# Worked problems in binder design: a nanobody against an anti-sigma factor

The target is an anti-sigma factor from Actinomycetota, possibly one domain of it. Proteins of this family restrain sigma factors, which direct RNA polymerase to promoters.

Target: MIGDGEQVRLVMPATPELLRVARLTAAGLASRLGFSFDEVEDVKIAVDELCFALVGTKGREGTLTLVYQLQADSLVIEGTGGFPGQDVRATTGELSTLILSAVVDSHEVTDGDGTVRFKLTKRRSPRP

The binder is a nanobody, numbered sequentially along the chain shown.

Starting design: EVQLVESGGGLVQAGGSLRLSCVASGINISDNALAWYRQPPGNERDWVATIIRSYTLYADSVKGRFTVSRDNAKNTLYLQMNSLEPEDTATYYCWDRNNRIWGQGTLVTVSS

A model of the two together, with the target as the first chain:
Amino acid sequence: MIGDGEQVRLVMPATPELLRVARLTAAGLASRLGFSFDEVEDVKIAVDELCFALVGTKGREGTLTLVYQLQADSLVIEGTGGFPGQDVRATTGELSTLILSAVVDSHEVTDGDGTVRFKLTKRRSPRP
Amino acid sequence: EVQLVESGGGLVQAGGSLRLSCVASGINISDNALAWYRQPPGNERDWVATIIRSYTLYADSVKGRFTVSRDNAKNTLYLQMNSLEPEDTATYYCWDRNNRIWGQGTLVTVSS
């Protein structure tokens, strides 16, 4: 059993080629928290959607920071894109919003002062 | 090598039906977020439908007329298109969101 309040922090260049590291980290942590196979896949989908919302399909000059918070029955993932000197606005389109609503319990995307952020929460289904 | 190959396009009269196929190789589509997009002549690609495991999502313009599905044994994504309208005329592409790979497209022409 993983203890409450554990945190994993990942810092990487904001490039699309490295987003698989963010996805696989989420999968491993969700699996350790006892998420079902489908729930682990849902987390992977959400991480991809939100990370692409931040870094774009071509990537950006700057860094992507991910903080994974392991809670008793949920995984909270916060992403922050630091893109100095760039006017970056993070938006989720209609498709991305529909996908995220289907696969996680909550999500949000915000931007300001050269920083773009997301937060997602996925709860584990109760076990018998 | 990862490849997506669409087929099943053609000429059909308004009110008709058509089933598109997208055969995947080098990936297992049951694990991926897959989508259909379409590009009407002279226009941008528009999202049509997405399938993520058991979840299916549709653009408002096709809800109730189109159905996305997959057959894991054949590693194939389908788009069943019913009650076709001339506005559905487009080149249809399948898209693997996980690998960011497009197929080559298949042309659907709906005549009145």

The site lies mostly on target helices. One part is greasy: I45, F52, L95, L98, I99, A102 and V103. Around it sit acids: E17, D38, E41, D42, D48, E49 and E94. K44 adds a positive charge, and T57 lies in a loop.

Structures and changes in binding alike are computed here; nothing was measured. In each problem a mutant is compared with the template, the best design so far. Try to answer before reading the result.

## 1. T50V

The starting design is the template. Position 50 is in CDR2, and T50 is a small polar residue. The model finds no dependable placement for this design on the target, so no contacts can be assigned to T50. Sort T50V into one of three bins: stronger binder, weaker binder, or no change.

Result: Stronger binder, by prediction. V50 joins the template. The model now settles on a pose in which V50 packs against target L95. A likely reason is that valine swaps a polar hydroxyl for a methyl group, which suits a greasy neighbor.

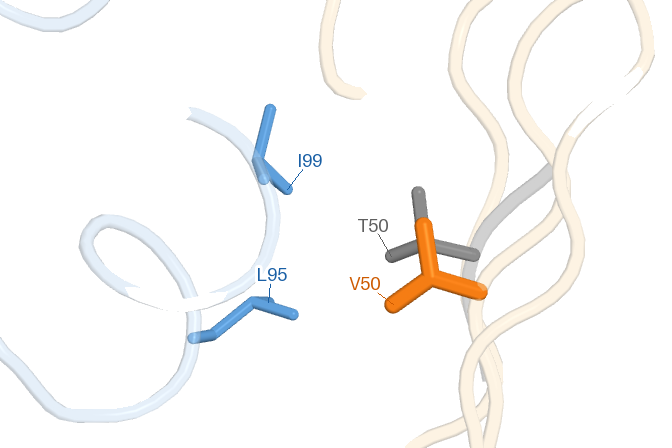
Close-up of T50V near target residues L95 and I99, with the old side chain in gray, the new one in orange and the target's residues in blue. Throughout, dashed lines are the polar contacts of just the one model drawn; a bond that most other predictions lack is treated as absent in the text.

## 2. V50D

V50, in CDR2, packs against target L95. The mutation puts a negatively charged side chain there. Weaker or stronger: the binder with V50D?

Result: Weaker, by a large predicted margin. The template keeps V50. With D50 the model loses its trusted pose, so no contacts can be read. Probably a charged carboxylate is poorly served beside leucine, on a surface already rich in acids.

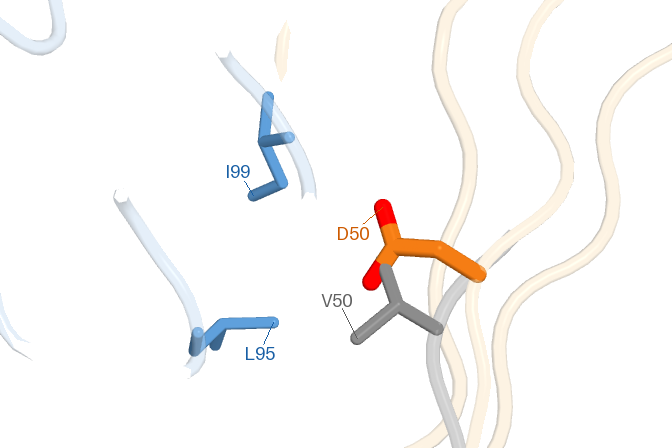
Close-up of V50D, with target residues L95 and I99.

## 3. I52V

I52, also in CDR2, packs on target I45 and I99. Valine is one methylene shorter and just as greasy. Does I52V cost us anything in predicted binding to the target?

Result: No cost; predicted binding holds, at about the template's level. The template keeps I52. V52 rests on the same two residues, I45 and I99, so the smaller side chain apparently still fills enough of the space.

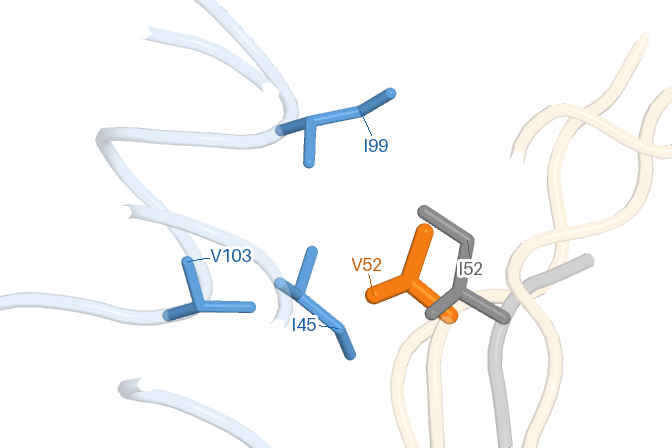
Close-up of I52V, with target residues I45, I99 and V103.

## 4. R53V

R53, in CDR2, packs on target D38 and forms salt bridges with D38 and D42. Valine cannot form either bridge. Is the R53V variant worth pursuing for binding?

Result: Not for binding; it is predicted to be about unchanged. R53 stays. V53 packs on D38 and E41, while binder D31 gains packing on F37 and I52 gains V103. Y55 loses its hydrogen bond to D42. The new packing may offset the lost charge pairs.

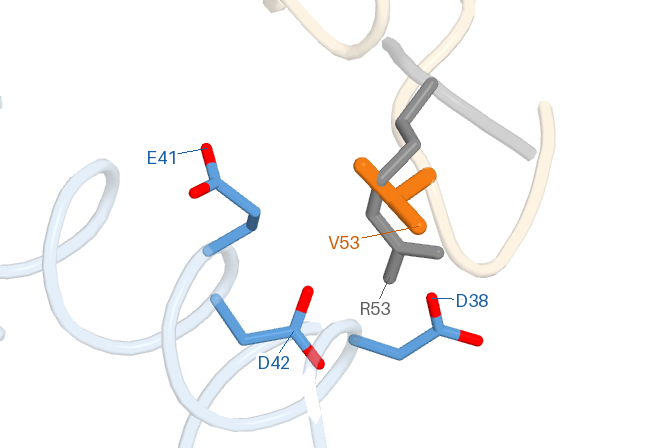
Close-up of R53V, with target residues D38, E41 and D42.

## 5. R97S

R97 is in CDR3. It forms a salt bridge with target E49, hydrogen-bonds to S96, and packs on L95 and I99. Serine is short and uncharged. Does R97S bring about stronger predicted binding than that of the template?

Result: No, predicted binding weakens plainly, and the template keeps R97. The model has no reliable pose for this mutant, so its contacts stay unknown. Serine has neither the charge to pair with E49 nor the length to replace R97's packing, which probably accounts for the loss.

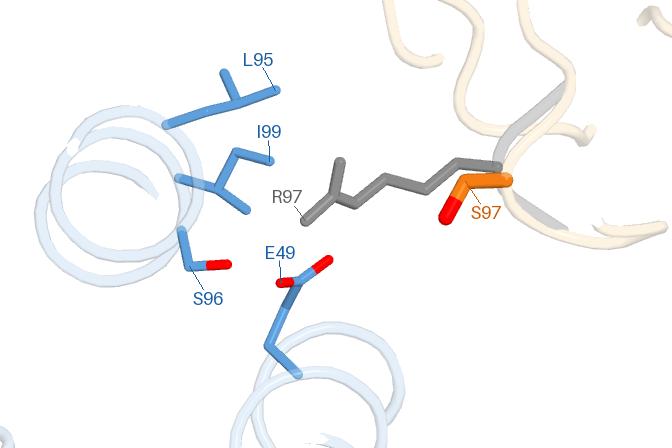
Close-up of R97S, the variant laid onto the earlier design's pose, with target residues E49, L95, S96 and I99.

## 6. Y55V

Y55, in CDR2, hydrogen-bonds to target D42 and packs on D42 and V103. Valine removes both the ring and the hydroxyl. Could you give a verdict on Y55V: a help, a hindrance, or neither for binding the target?

Result: Neither, really; predicted binding is about the same. Y55 stays. V55 makes only a slight contact with A102. The contacts alone would suggest a loss, and they don't explain why none is predicted.

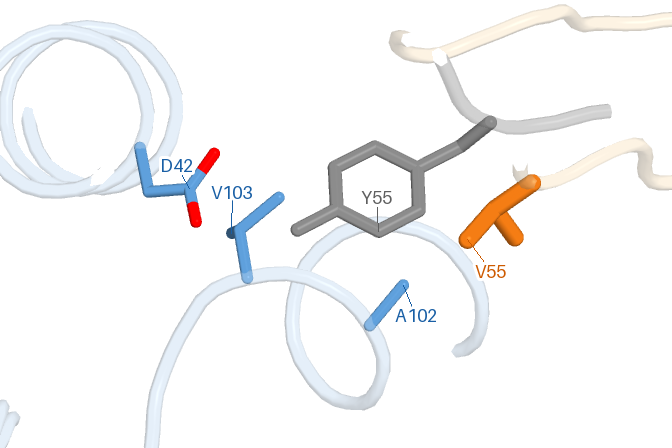
Close-up of Y55V, with target residues D42, A102 and V103.

## 7. R53A

Back to R53, with its packing on target D38 and salt bridges to D38 and D42. Alanine leaves only a methyl group. Sort R53A into one of three bins: stronger binder, weaker binder, or no change.

Result: Weaker binder, with a large predicted drop. R53 stays. No trustworthy pose remains to show contacts. Alanine has no charge and, unlike the tolerated V53, little bulk to pack with, which may be why it fares worse.

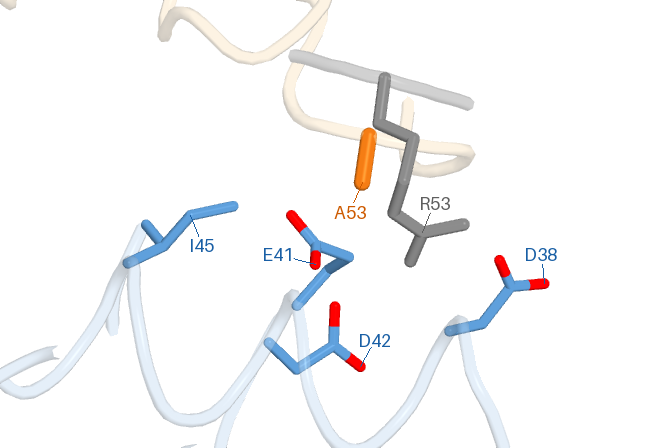
Close-up of R53A, with target residues D38, E41, D42 and I45.

## 8. R53Y

The same R53, with the same contacts to D38 and D42, now gives way to a large aromatic residue that carries a hydroxyl but no charge. Weaker or stronger: the binder with R53Y?

Result: Weaker, and again by a large predicted margin. R53 stays. The pose is lost here too. Tyrosine cannot form the salt bridges, and its bulky ring may fit less well than valine did, though without a pose that remains a guess.

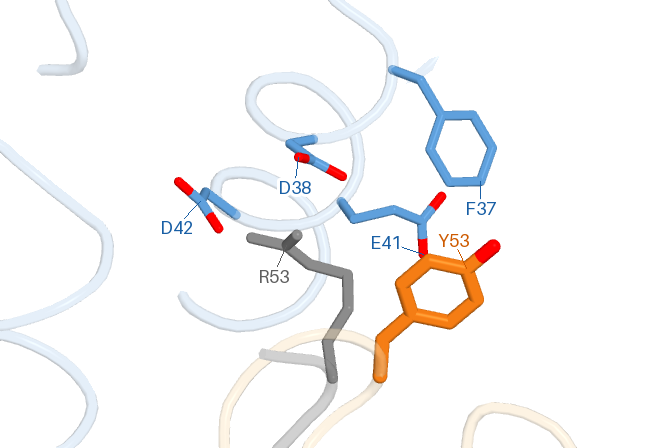
Close-up of R53Y, with target residues F37, D38, E41 and D42.

## 9. S54R

S54, in CDR2 beside R53, has no steady contact with the target. The mutation sets a second arginine next to the first, near D38 and D42. Does S54R cost us anything in predicted binding?

Result: No, it gains predicted binding, and R54 joins the template. R54 packs on D38 and forms salt bridges with D38 and D42. R53 now packs on E41, and Y55's side chain hydrogen-bonds to the backbone of A102. Positive charge facing a cluster of acids is the likely benefit.

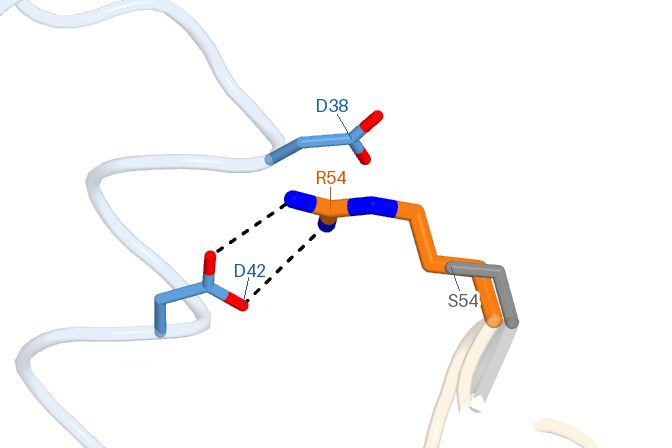
Close-up of S54R, with target residues D38 and D42.

## 10. N28L

N28, in CDR1, has no steady contact with the target. Leucine is greasy where asparagine is polar. Is the N28L variant worth pursuing for binding?

Result: Not for binding; the prediction is about unchanged. N28 stays. L28 makes no steady contact either. Elsewhere R54 gains a hydrogen bond to the backbone of D38, and Y55 loses its bond to the backbone of A102. A position away from the target would be expected to matter little.

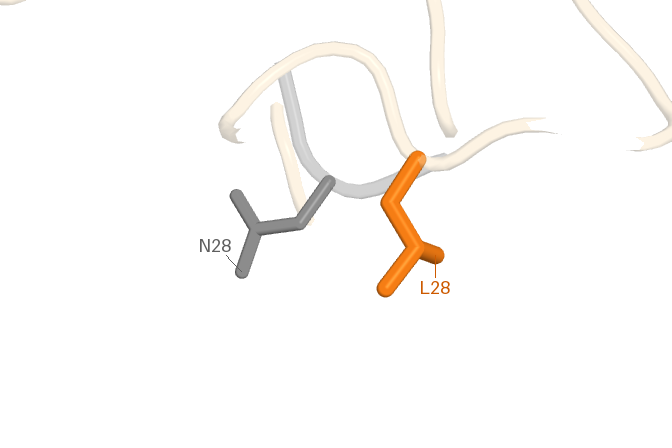
Close-up of N28L, where no target residue is close enough to be drawn.

## 11. R54K

R54 packs on target D38 and forms salt bridges with D38 and D42. Lysine keeps the positive charge but has a different head group. Does R54K bring about stronger predicted binding than that of the template?

Result: No, predicted binding weakens plainly. R54 stays. K54 keeps only the salt bridge with D38, and Y55 loses its hydrogen bond to the backbone of A102. Arginine's broader, flat head group is probably better able to serve two acids at once.

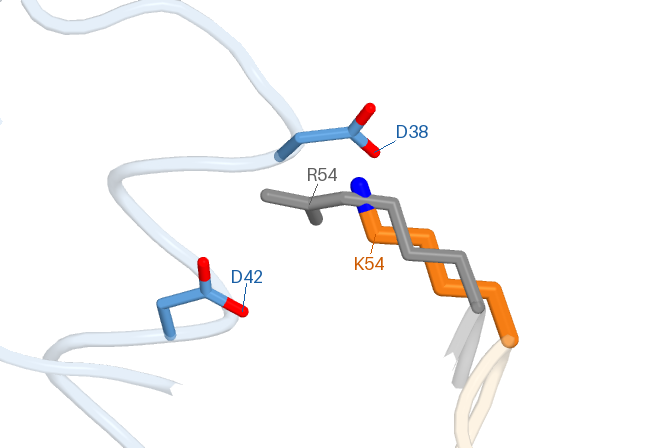
Close-up of R54K, with target residues D38 and D42.

## 12. V50H

V50 still packs on target L95. Histidine is larger and polar. Could you give a verdict on V50H: a help, a hindrance, or neither for binding the target?

Result: A hindrance, and a large one by prediction. V50 stays. As with D50, the model finds no dependable pose. A polar ring is likely a poor partner for L95.

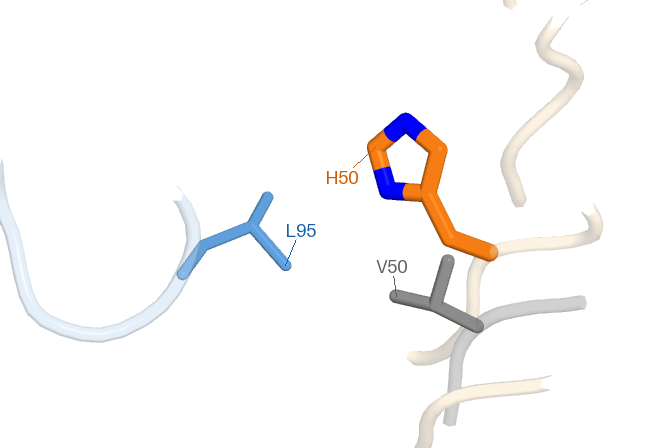
Close-up of V50H, with target residue L95.

## 13. R54H

R54 holds its salt bridges to target D38 and D42 and its packing on D38. Histidine is shorter and often uncharged near neutral pH. Sort R54H into one of three bins: stronger binder, weaker binder, or no change.

Result: Weaker binder, by a plain predicted margin. R54 stays. H54 has no steady contact with the target, and Y55 again loses its bond to the backbone of A102. Less reach and less reliable charge probably leave the acids unpaired.

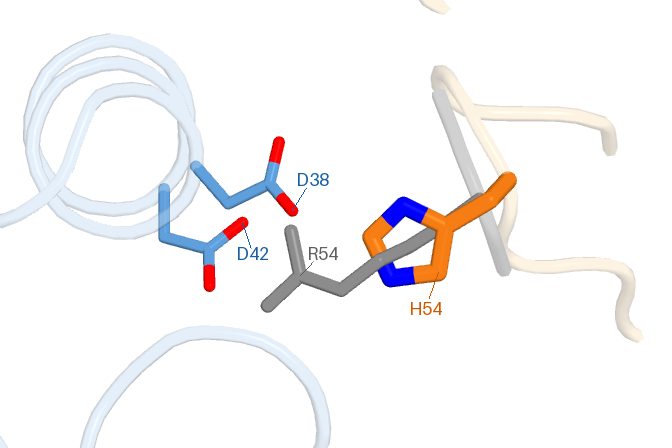
Close-up of R54H, with target residues D38 and D42.

## 14. Y55R

Y55 now hydrogen-bonds to target D42 and to the backbone of A102, and packs on D42, A102 and V103. The mutation would place three arginines in a row, at 53, 54 and 55. Weaker or stronger: the binder with Y55R?

Result: Weaker, plainly so in the prediction. Y55 stays. R55 forms a salt bridge with D42 and keeps the bond to the backbone of A102, but R54 loses its packing on D38 and its salt bridge with D42. The new arginine seems to compete with R54 for the same acid.

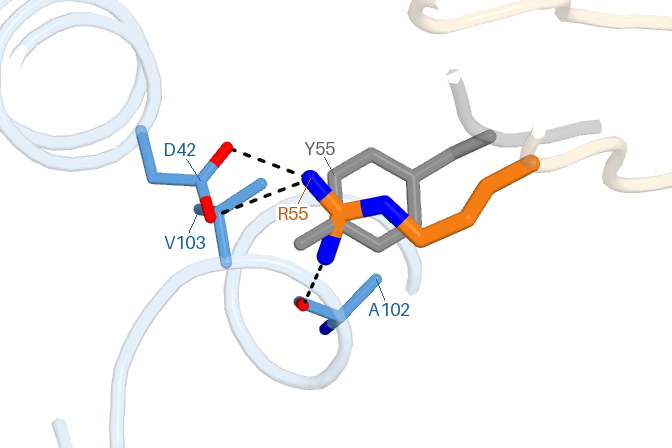
Close-up of Y55R, with target residues D42, A102 and V103.

## 15. R97F

In the current template R97 forms a salt bridge with target E49, hydrogen-bonds to S96 and packs on I99. Phenylalanine trades charge for a greasy ring. Does R97F cost us anything in predicted binding?

Result: Yes, some predicted binding is lost, a plain drop. R97 stays. F97 packs on E49 and I99. A33 gains I45 and I52 gains V103, but W47 loses E94, I52 loses I45 and R54 loses its packing on D38. The ring can touch E49 but cannot neutralize it, a likely reason for the loss.

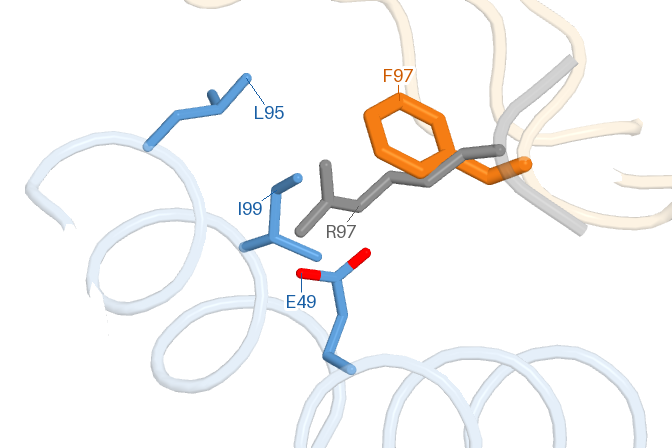
Close-up of R97F, the old binder laid onto the new pose, with target residues E49, L95 and I99.

## 16. R97I

R97 has the same contacts with E49, S96 and I99. Isoleucine is greasy, branched and uncharged. Is the R97I variant worth pursuing for binding?

Result: No, it is predicted to bind far worse. R97 stays. I97 only grazes E49 and I99. Binder R100 picks up a salt bridge with E49, but R54 now sits near K122, a like charge. Losing arginine's own charge and reach is the probable cause.

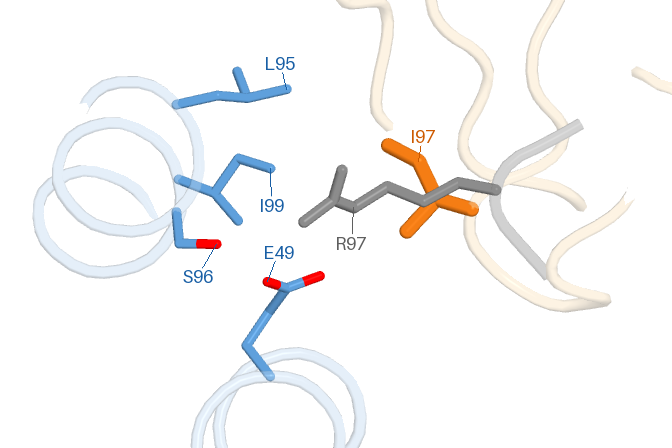
Close-up of R97I, with target residues E49, L95, S96 and I99.

## 17. R97P

R97 once more, with its contacts to E49, S96 and I99. Proline is short, uncharged and rigid. Does R97P bring about stronger predicted binding than that of the template?

Result: No, predicted binding weakens greatly. R97 stays. P97 has no steady contact with the target. Y37 gains packing on L95, while Y55 loses the backbone of A102 and L57 loses I99. Proline cannot replace the charge pair, and its rigidity may also disturb the loop.

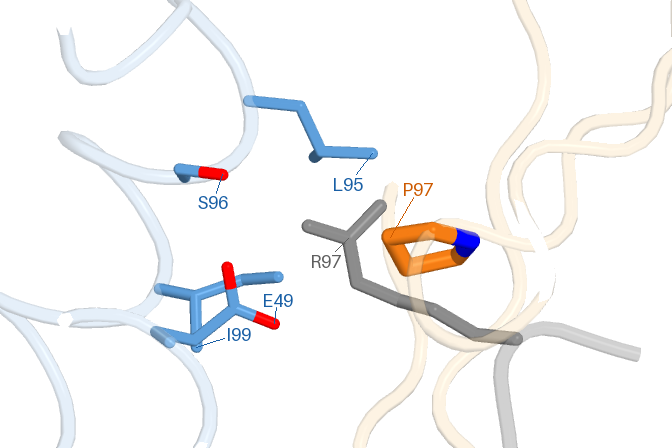
Close-up of R97P, with target residues E49, L95, S96 and I99.

## 18. L57F

L57, at the end of CDR2, packs on target L98 and I99. Phenylalanine is also greasy, but larger and aromatic. Could you give a verdict on L57F: a help, a hindrance, or neither for binding the target?

Result: A help, by a plain predicted margin, and F57 joins the template. F57 packs on L98, I99 and also A102, though Y55 loses its hydrogen bond to the backbone of A102. The larger side chain likely covers more of the greasy surface.

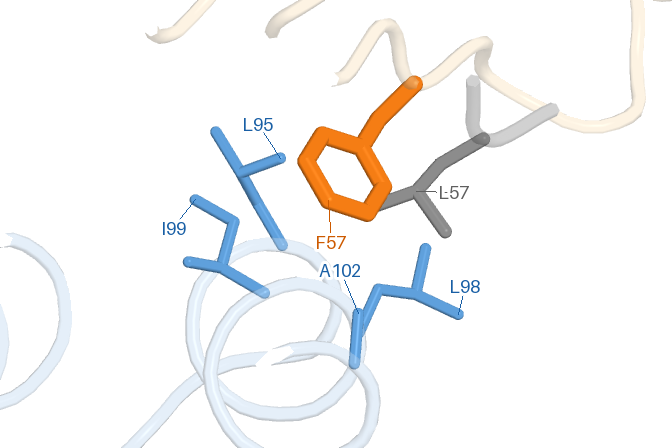
Close-up of L57F, with target residues L95, L98, I99 and A102.

## The final design

The best design carries T50V, S54R and L57F, and is predicted to bind far better than the start, with a confident modelled interface.

Final design: EVQLVESGGGLVQAGGSLRLSCVASGINISDNALAWYRQPPGNERDWVAVIIRRYTFYADSVKGRFTVSRDNAKNTLYLQMNSLEPEDTATYYCWDRNNRIWGQGTLVTVSS

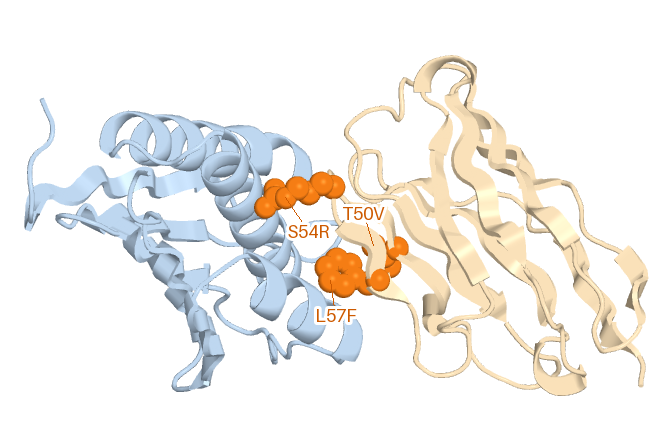
The whole final complex, with the target in pale blue, the binder in pale orange, and the side chains that differ from the start as orange spheres.

## What this target wants from a binder

The predictions favor a greasy CDR2 center with positive charge on either side. Position 50 wants a small greasy residue against L95: valine is favored, while aspartate and histidine fare far worse. Position 52 accepts isoleucine or valine against I45 and I99. At 57, phenylalanine is favored over leucine for covering L98, I99 and A102.

Position 54 wants arginine, facing D38 and D42; lysine and histidine both fall short. At 97, arginine pairs with E49, and serine, phenylalanine, isoleucine and proline are all predicted to be worse.

Two positions call for more caution. At 53, valine matched arginine while alanine and tyrosine did far worse, but all three were tried before R54 arrived; in the final model R53 pairs with E41. At 55, valine cost nothing before R54 was present, and arginine was worse after it, so tyrosine is a sensible choice rather than a proven need.

W47, packing on E94, L95 and L98, and R100, pairing with E17, also contribute contacts in the final model, but neither was varied. What to avoid is acid or polarity against L95, loss of the arginine at 97, and an extra arginine that draws R54 away from its acids.